# Mutating a minibinder against a SEL1-like repeat protein

The target is a SEL1-like repeat protein from Comamonadaceae.

Target sequence: MSPVQAQNLPHPRTLLGAARMTLEQLEGTQGQHLKAYAACRLGYHVEARDLWERLAFDDDADALFELGRMAELGLGEPCDARRACTLYQRAAQLGHNAAKSRLS

Starting binder sequence: SEEEEKEEKEEKVQKKMAKMLKEFLKKFKKGISKEEGEEMKDEFGDYMYKNDEILENLEDALYVYEIYEGGVKLL

Structure prediction before any mutation:
Amino acid sequence: MSPVQAQNLPHPRTLLGAARMTLEQLEGTQGQHLKAYAACRLGYHVEARDLWERLAFDDDADALFELGRMAELGLGEPCDARRACTLYQRAAQLGHNAAKSRLS
Amino acid sequence: SEEEEKEEKEEKVQKKMAKMLKEFLKKFKKGISKEEGEEMKDEFGDYMYKNDEILENLEDALYVYEIYEGGVKLL
Repeated sequence: MSPVQAQNLPHPRTLLGAARMTLEQLEGTQGQHLKAYAACRLGYHVEARDLWERLAFDDDADALFELGRMAELGLGEPCDARRACTLYQRAAQLGHNAAKSRLS
Repeated sequence: SEEEEKEEKEEKVQKKMAKMLKEFLKKFKKGISKEEGEEMKDEFGDYMYKNDEILENLEDALYVYEIYEGGVKLL
């Protein structure tokens, strides 16, 4: 693929490239969630955490759950089971079923 | 060659997976039911695992599947 024509191609060269392009078209809270999932999977854990922390500030239960998983697994931060438990408890209080399962 | 045939088939599979994701996100943006979202997720998952031997980067497909899971959770 020549450099001149690469900018005009209708589809991405990789599945991840296609996902990233499509996710950039999303707006709002749901779009931010999908962007955070993509960032986290690609290893951009600081970016994913920043996105989810903004959502968690507004009591987004799914964001709290994902932050709990990051703390538990040490993604972009040291493993911290206490922090993970606190985040899961907050998500569970907001009705998050998977967070409730993690606490039992 | 056999390698070229495998690459062409993989490209077709990836192209279809990208189209499936694009359609899912289009409907997700418009607000589909959780049940319809689950059906689209399952369809993608079935297609991904049916073609897992062809996909050199199965991890990329698993990543996209997690986007579906995230989307369904939000519906």

All structures and outcomes here are computed predictions, not measurements, and real binding may differ.

## Step 1: A61E/I67E/L74F

Should A61E/I67E/L74F be made, predicted recognition of the target will deteriorate. In the binder's third helix, I67 rests against target L23 and L34, L74 meets target Q30 and H33, and A61 grazes target L15. The variant cannot be placed reliably. Burying a charge at 67 between leucines is a plausible cause, although no mutation is tested alone. The starting design remains the parent.

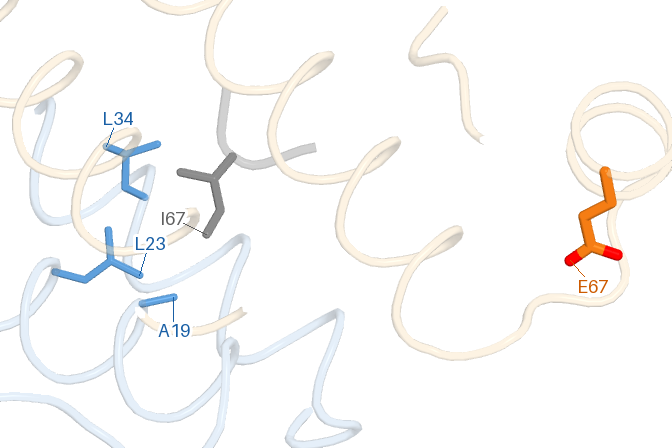
I67E overlaid on the parent's pose, with the old side chain gray, the new one orange, and target A19, L23 and L34 blue. Here and below, any dashes link polar atoms that lie close in one sampled model; the text goes by what most predictions agree on, which may be fewer bonds.

## Step 2: F28W

Due to F28W, the modelled interaction is greatly reinforced. F28, in the binder's first helix, touches target Q30 and L34. Tryptophan keeps both and reaches target G31, while binder D60 gains target L15. Glycine has no side chain, so it probably leaves a hollow that the larger ring fills. This variant becomes the parent.

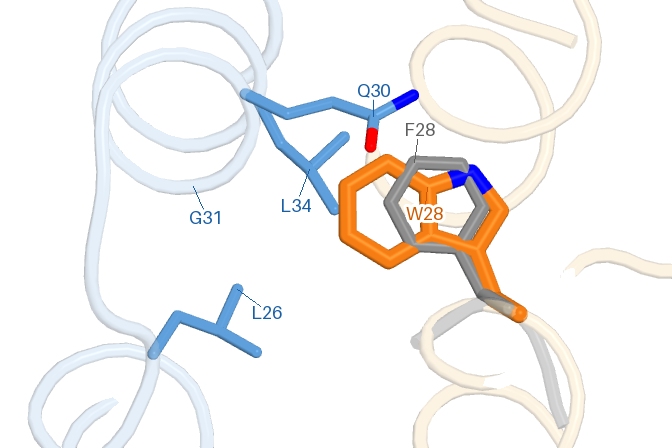
F28W with target L26, Q30, G31 and L34, the old binder overlaid on the new pose.

## Step 3: L21Y/D60E

With L21Y/D60E, the predicted complex seems far more loosely bound. Binder L21 lies against target A19. Tyrosine keeps that contact and hydrogen-bonds to the A19 backbone and target T22. However, binder positions 60 and 14 lose target L15, and binder Y63 loses target A38. The new hydrogen bonds may not repay the lost nonpolar packing, and the parent stays.

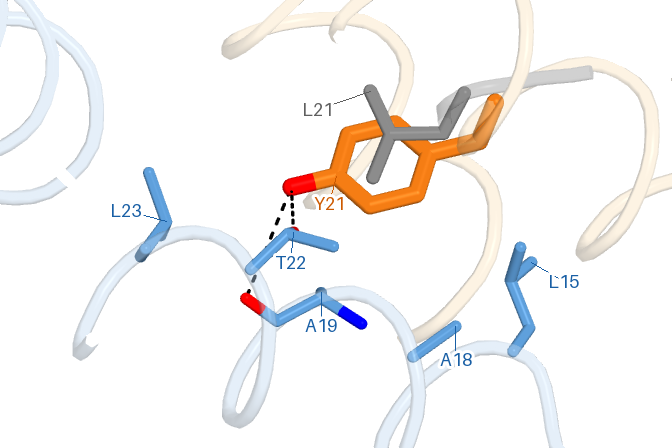
L21Y with target L15, A18, A19, T22 and L23.

## Step 4: E11S/E69D

Should E11S/E69D be made, recognition is expected to deteriorate sharply. Binder E11 only brushes target R13, and binder E69 has no lasting partner, yet the variant has no dependable binding position. The contacts do not explain this, and both mutations are dropped.

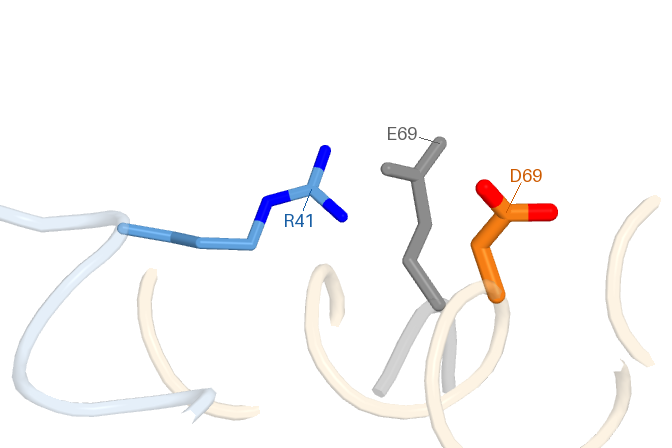
E69D overlaid on the parent's pose, with target R41.

## Step 5: W28Q

Due to W28Q, the computed interaction is severely undermined. The binder gives up the ring that covers target Q30, G31 and L34, and no convincing complex emerges. Flexible, polar glutamine presumably cannot replace that broad surface, so W28 stays.

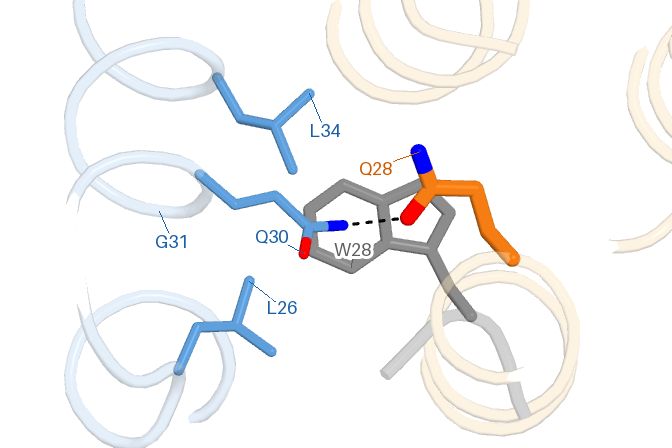
W28Q with target L26, Q30, G31 and L34.

## Step 6: Q14E/Y63F/E66D

With Q14E/Y63F/E66D, the modelled complex seems more tightly bound. Binder position 14 still touches target L15, and the shorter acid at 66 preserves the salt bridge to target R41. F63 retains the tyrosine's contacts with target L16, A19, A38 and L42, and adds L23. Shedding the hydroxyl may suit this nonpolar pocket, but the credit cannot be separated. All three mutations enter the parent.

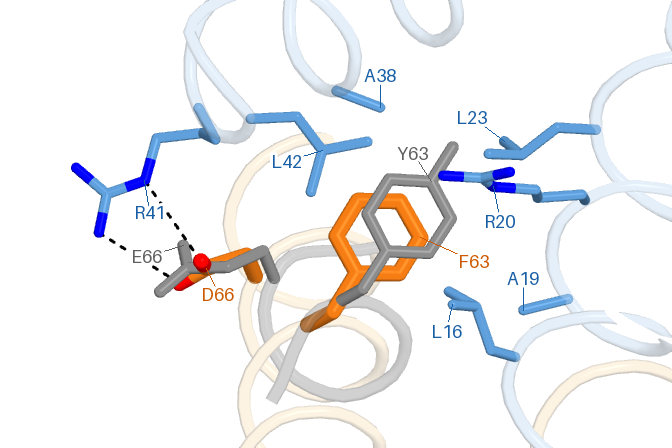
Y63F/E66D with target L16, A19, L23, A38, R41 and L42.

## Step 7: M17Y/K73V

Should M17Y/K73V be made, predicted recognition will deteriorate greatly. In the parent, M17 leans on target L15 and K73 forms a salt bridge with target E66. The variant's placement is uncertain. A rigid ring may fit less well than pliable methionine, and valine cannot pair with a charge, so either could be responsible. Neither is kept.

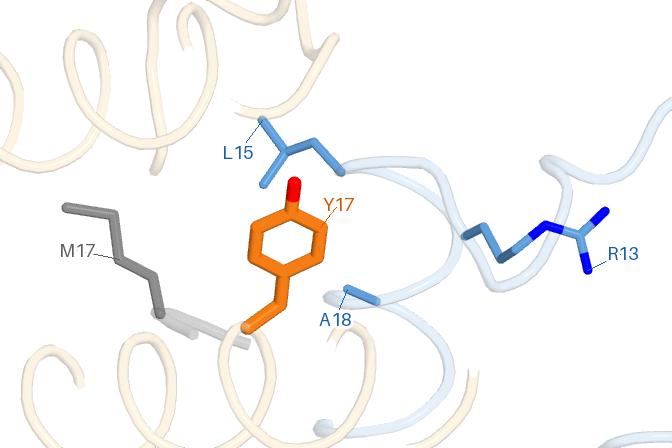
M17Y with target R13, L15 and A18.

## Step 8: A61I

Due to A61I, the predicted interaction is strongly undermined. Isoleucine presses against target L15, which alanine hardly reaches, but binder E14 and D60 both lose that leucine. The branched side chain seems to crowd its neighbours away, so an added hydrophobic contact need not be a net gain. The parent keeps A61.

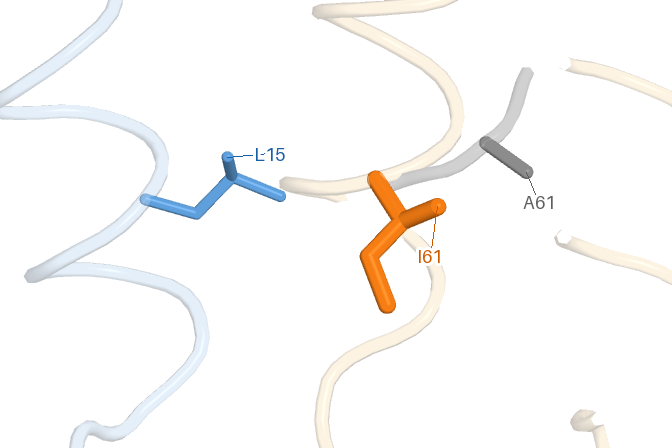
A61I with target L15.

## Step 9: G71R

With G71R, the computed complex seems much more loosely bound. Binder G71 just skims target L34, and the arginine variant finds no reliable fit. There is probably too little room here for a long, charged side chain. Glycine stays.

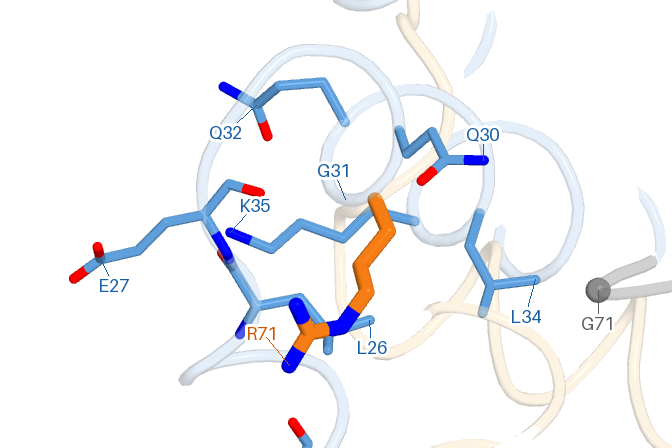
G71R overlaid on the parent's pose, with target residues including L26, Q30, G31 and L34.

## Step 10: K29Q

Should K29Q be made, recognition is predicted to improve. Binder K29, in the first helix, touches L26 in a target loop. Glutamine holds that contact, reaches target E27 and hydrogen-bonds to its backbone. The neutral amide appears well matched to the loop's main chain, and it is carried forward.

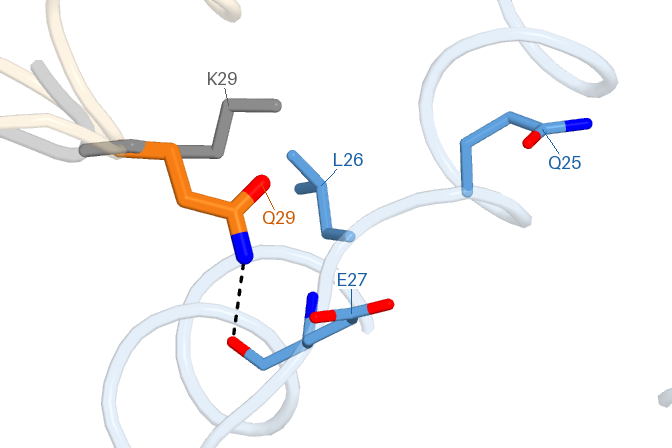
K29Q with target Q25, L26 and E27.

## Step 11: K15A

After K15A, the modelled interaction is essentially undisturbed. Neither lysine nor alanine at this first-helix position engages the target consistently, which likely explains the tolerance. The parent retains K15.

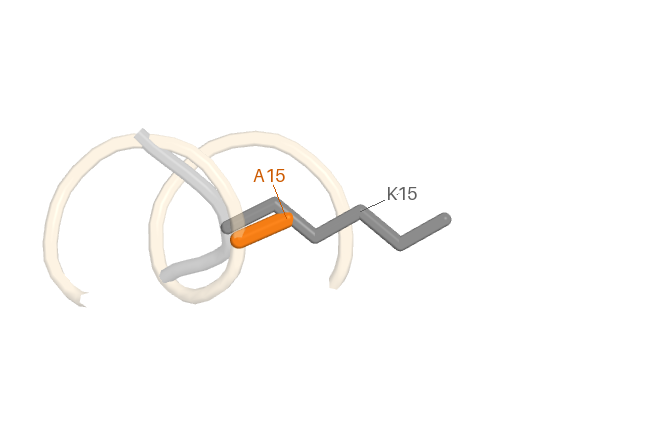
K15A, with no target residue near enough to draw.

## Step 12: K22R/E69F/K73R

With K22R/E69F/K73R, the predicted complex seems far looser. Binder K22 and E69 only graze target T22 and Y37, respectively, and K73 has no stable target partner in this parent. The variant cannot be positioned with confidence, and such faint contacts do not reveal why. All three mutations are discarded.

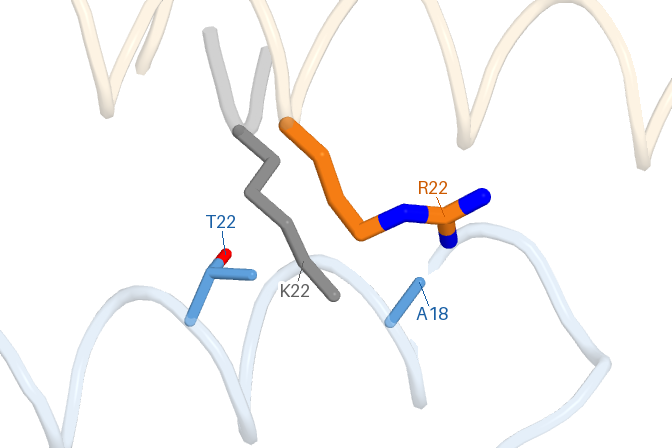
K22R with target A18 and T22.

## Step 13: E14D/L74Q

Should E14D/L74Q be made, computed recognition will deteriorate steeply. Binder E14 meets target L15, while L74 nestles against target H33 and L34 and makes a backbone hydrogen bond to target Q30. The variant yields no trustworthy arrangement. Shortening one side chain and making the other polar could weaken both ends of the interface, though their shares are unknown. The parent is unchanged.

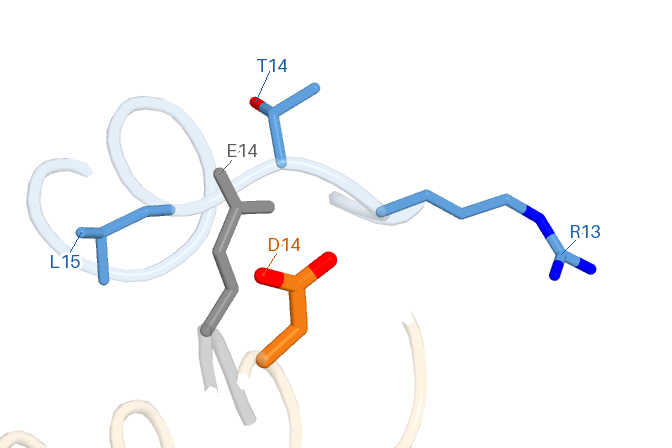
E14D overlaid on the parent's pose, with target R13, T14 and L15.

## Step 14: W28Q

Due to W28Q, the predicted interaction is again severely undermined. Binder W28 now spans target L26, Q30, G31 and L34, and glutamine leaves the binding geometry unresolved. The mutations adopted since step 5 apparently cannot compensate for the ring, which is retained.

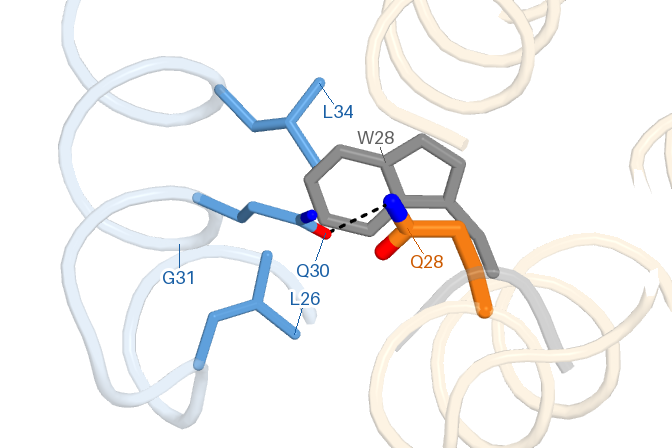
W28Q beside target L26, Q30, G31 and L34.

## Step 15: L62E/G70Q

With L62E/G70Q, the modelled complex seems more tightly bound. Binder Q70 settles against target L34 and Y37, which glycine scarcely reaches. Binder L62 has no regular contact, whereas E62 lightly touches target R41. Elsewhere, binder L25, F63 and I67 gain target L23, R41 and Y37, respectively. Filling a gap and placing an acid near arginine may both help, and the pair joins the parent.

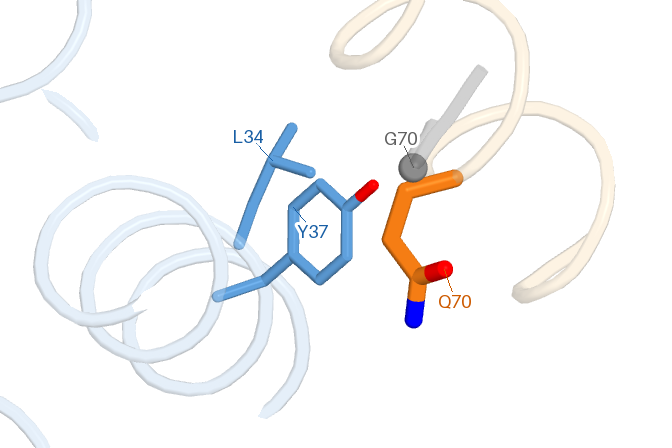
G70Q with target L34 and Y37.

## Step 16: E59L

Should E59L be made, recognition is expected to deteriorate drastically. Binder E59 makes no persistent target contact, yet the leucine variant lacks a credible placement. Contacts offer no explanation, and the mutation is rejected.

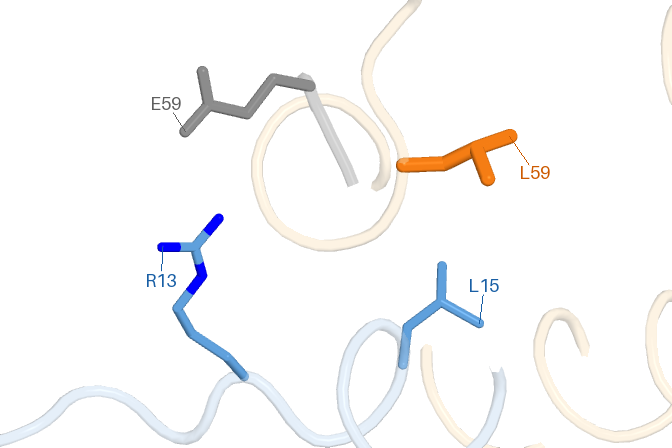
E59L overlaid on the parent's pose, with target R13 and L15.

## The resulting design

The best design comes from step 15 and carries Q14E/F28W/K29Q/L62E/Y63F/E66D/G70Q. It is predicted to bind far better than the starting design.

Final sequence: SEEEEKEEKEEKVEKKMAKMLKEFLKKWQKGISKEEGEEMKDEFGDYMYKNDEILENLEDAEFVYDIYEQGVKLL

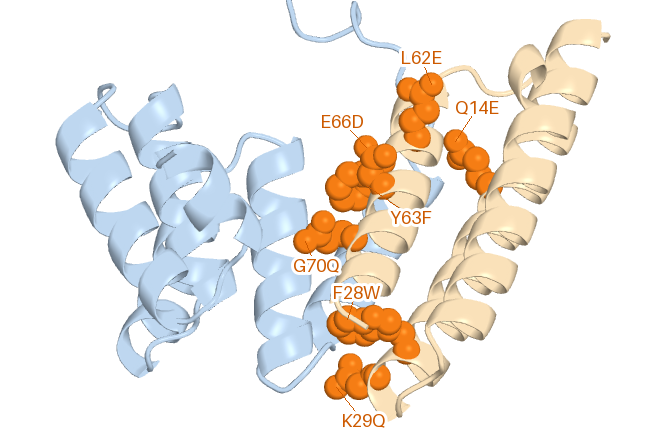
The whole final complex, with the target pale blue, the binder pale orange, and side chains that differ from the start as orange spheres.

## What this target wants from a binder

On the binder's first helix, the predictions favor tryptophan at 28, covering target G31 and L34, and glutamine at 29, bonding to the backbone of target E27. Single mutations support both choices. Nonpolar M17, L21 and L25 follow the target surface from L15 to L26, and E14 also meets target L15.

On the third helix, they favor hydrophobic F63, V64, I67 and L74 against the target's leucine-rich face, an acid at 66 and perhaps 62 for target R41, and glutamine at 70 beside target Y37. These preferences rest on contacts and combined mutations, so they are less certain.

The predictions argue against glutamine at 28, bulk at 61 or 71, and new contacts that come at the expense of existing packing on target L15. They also favor keeping E59, a reminder that a binder position without steady contacts is not necessarily free to change.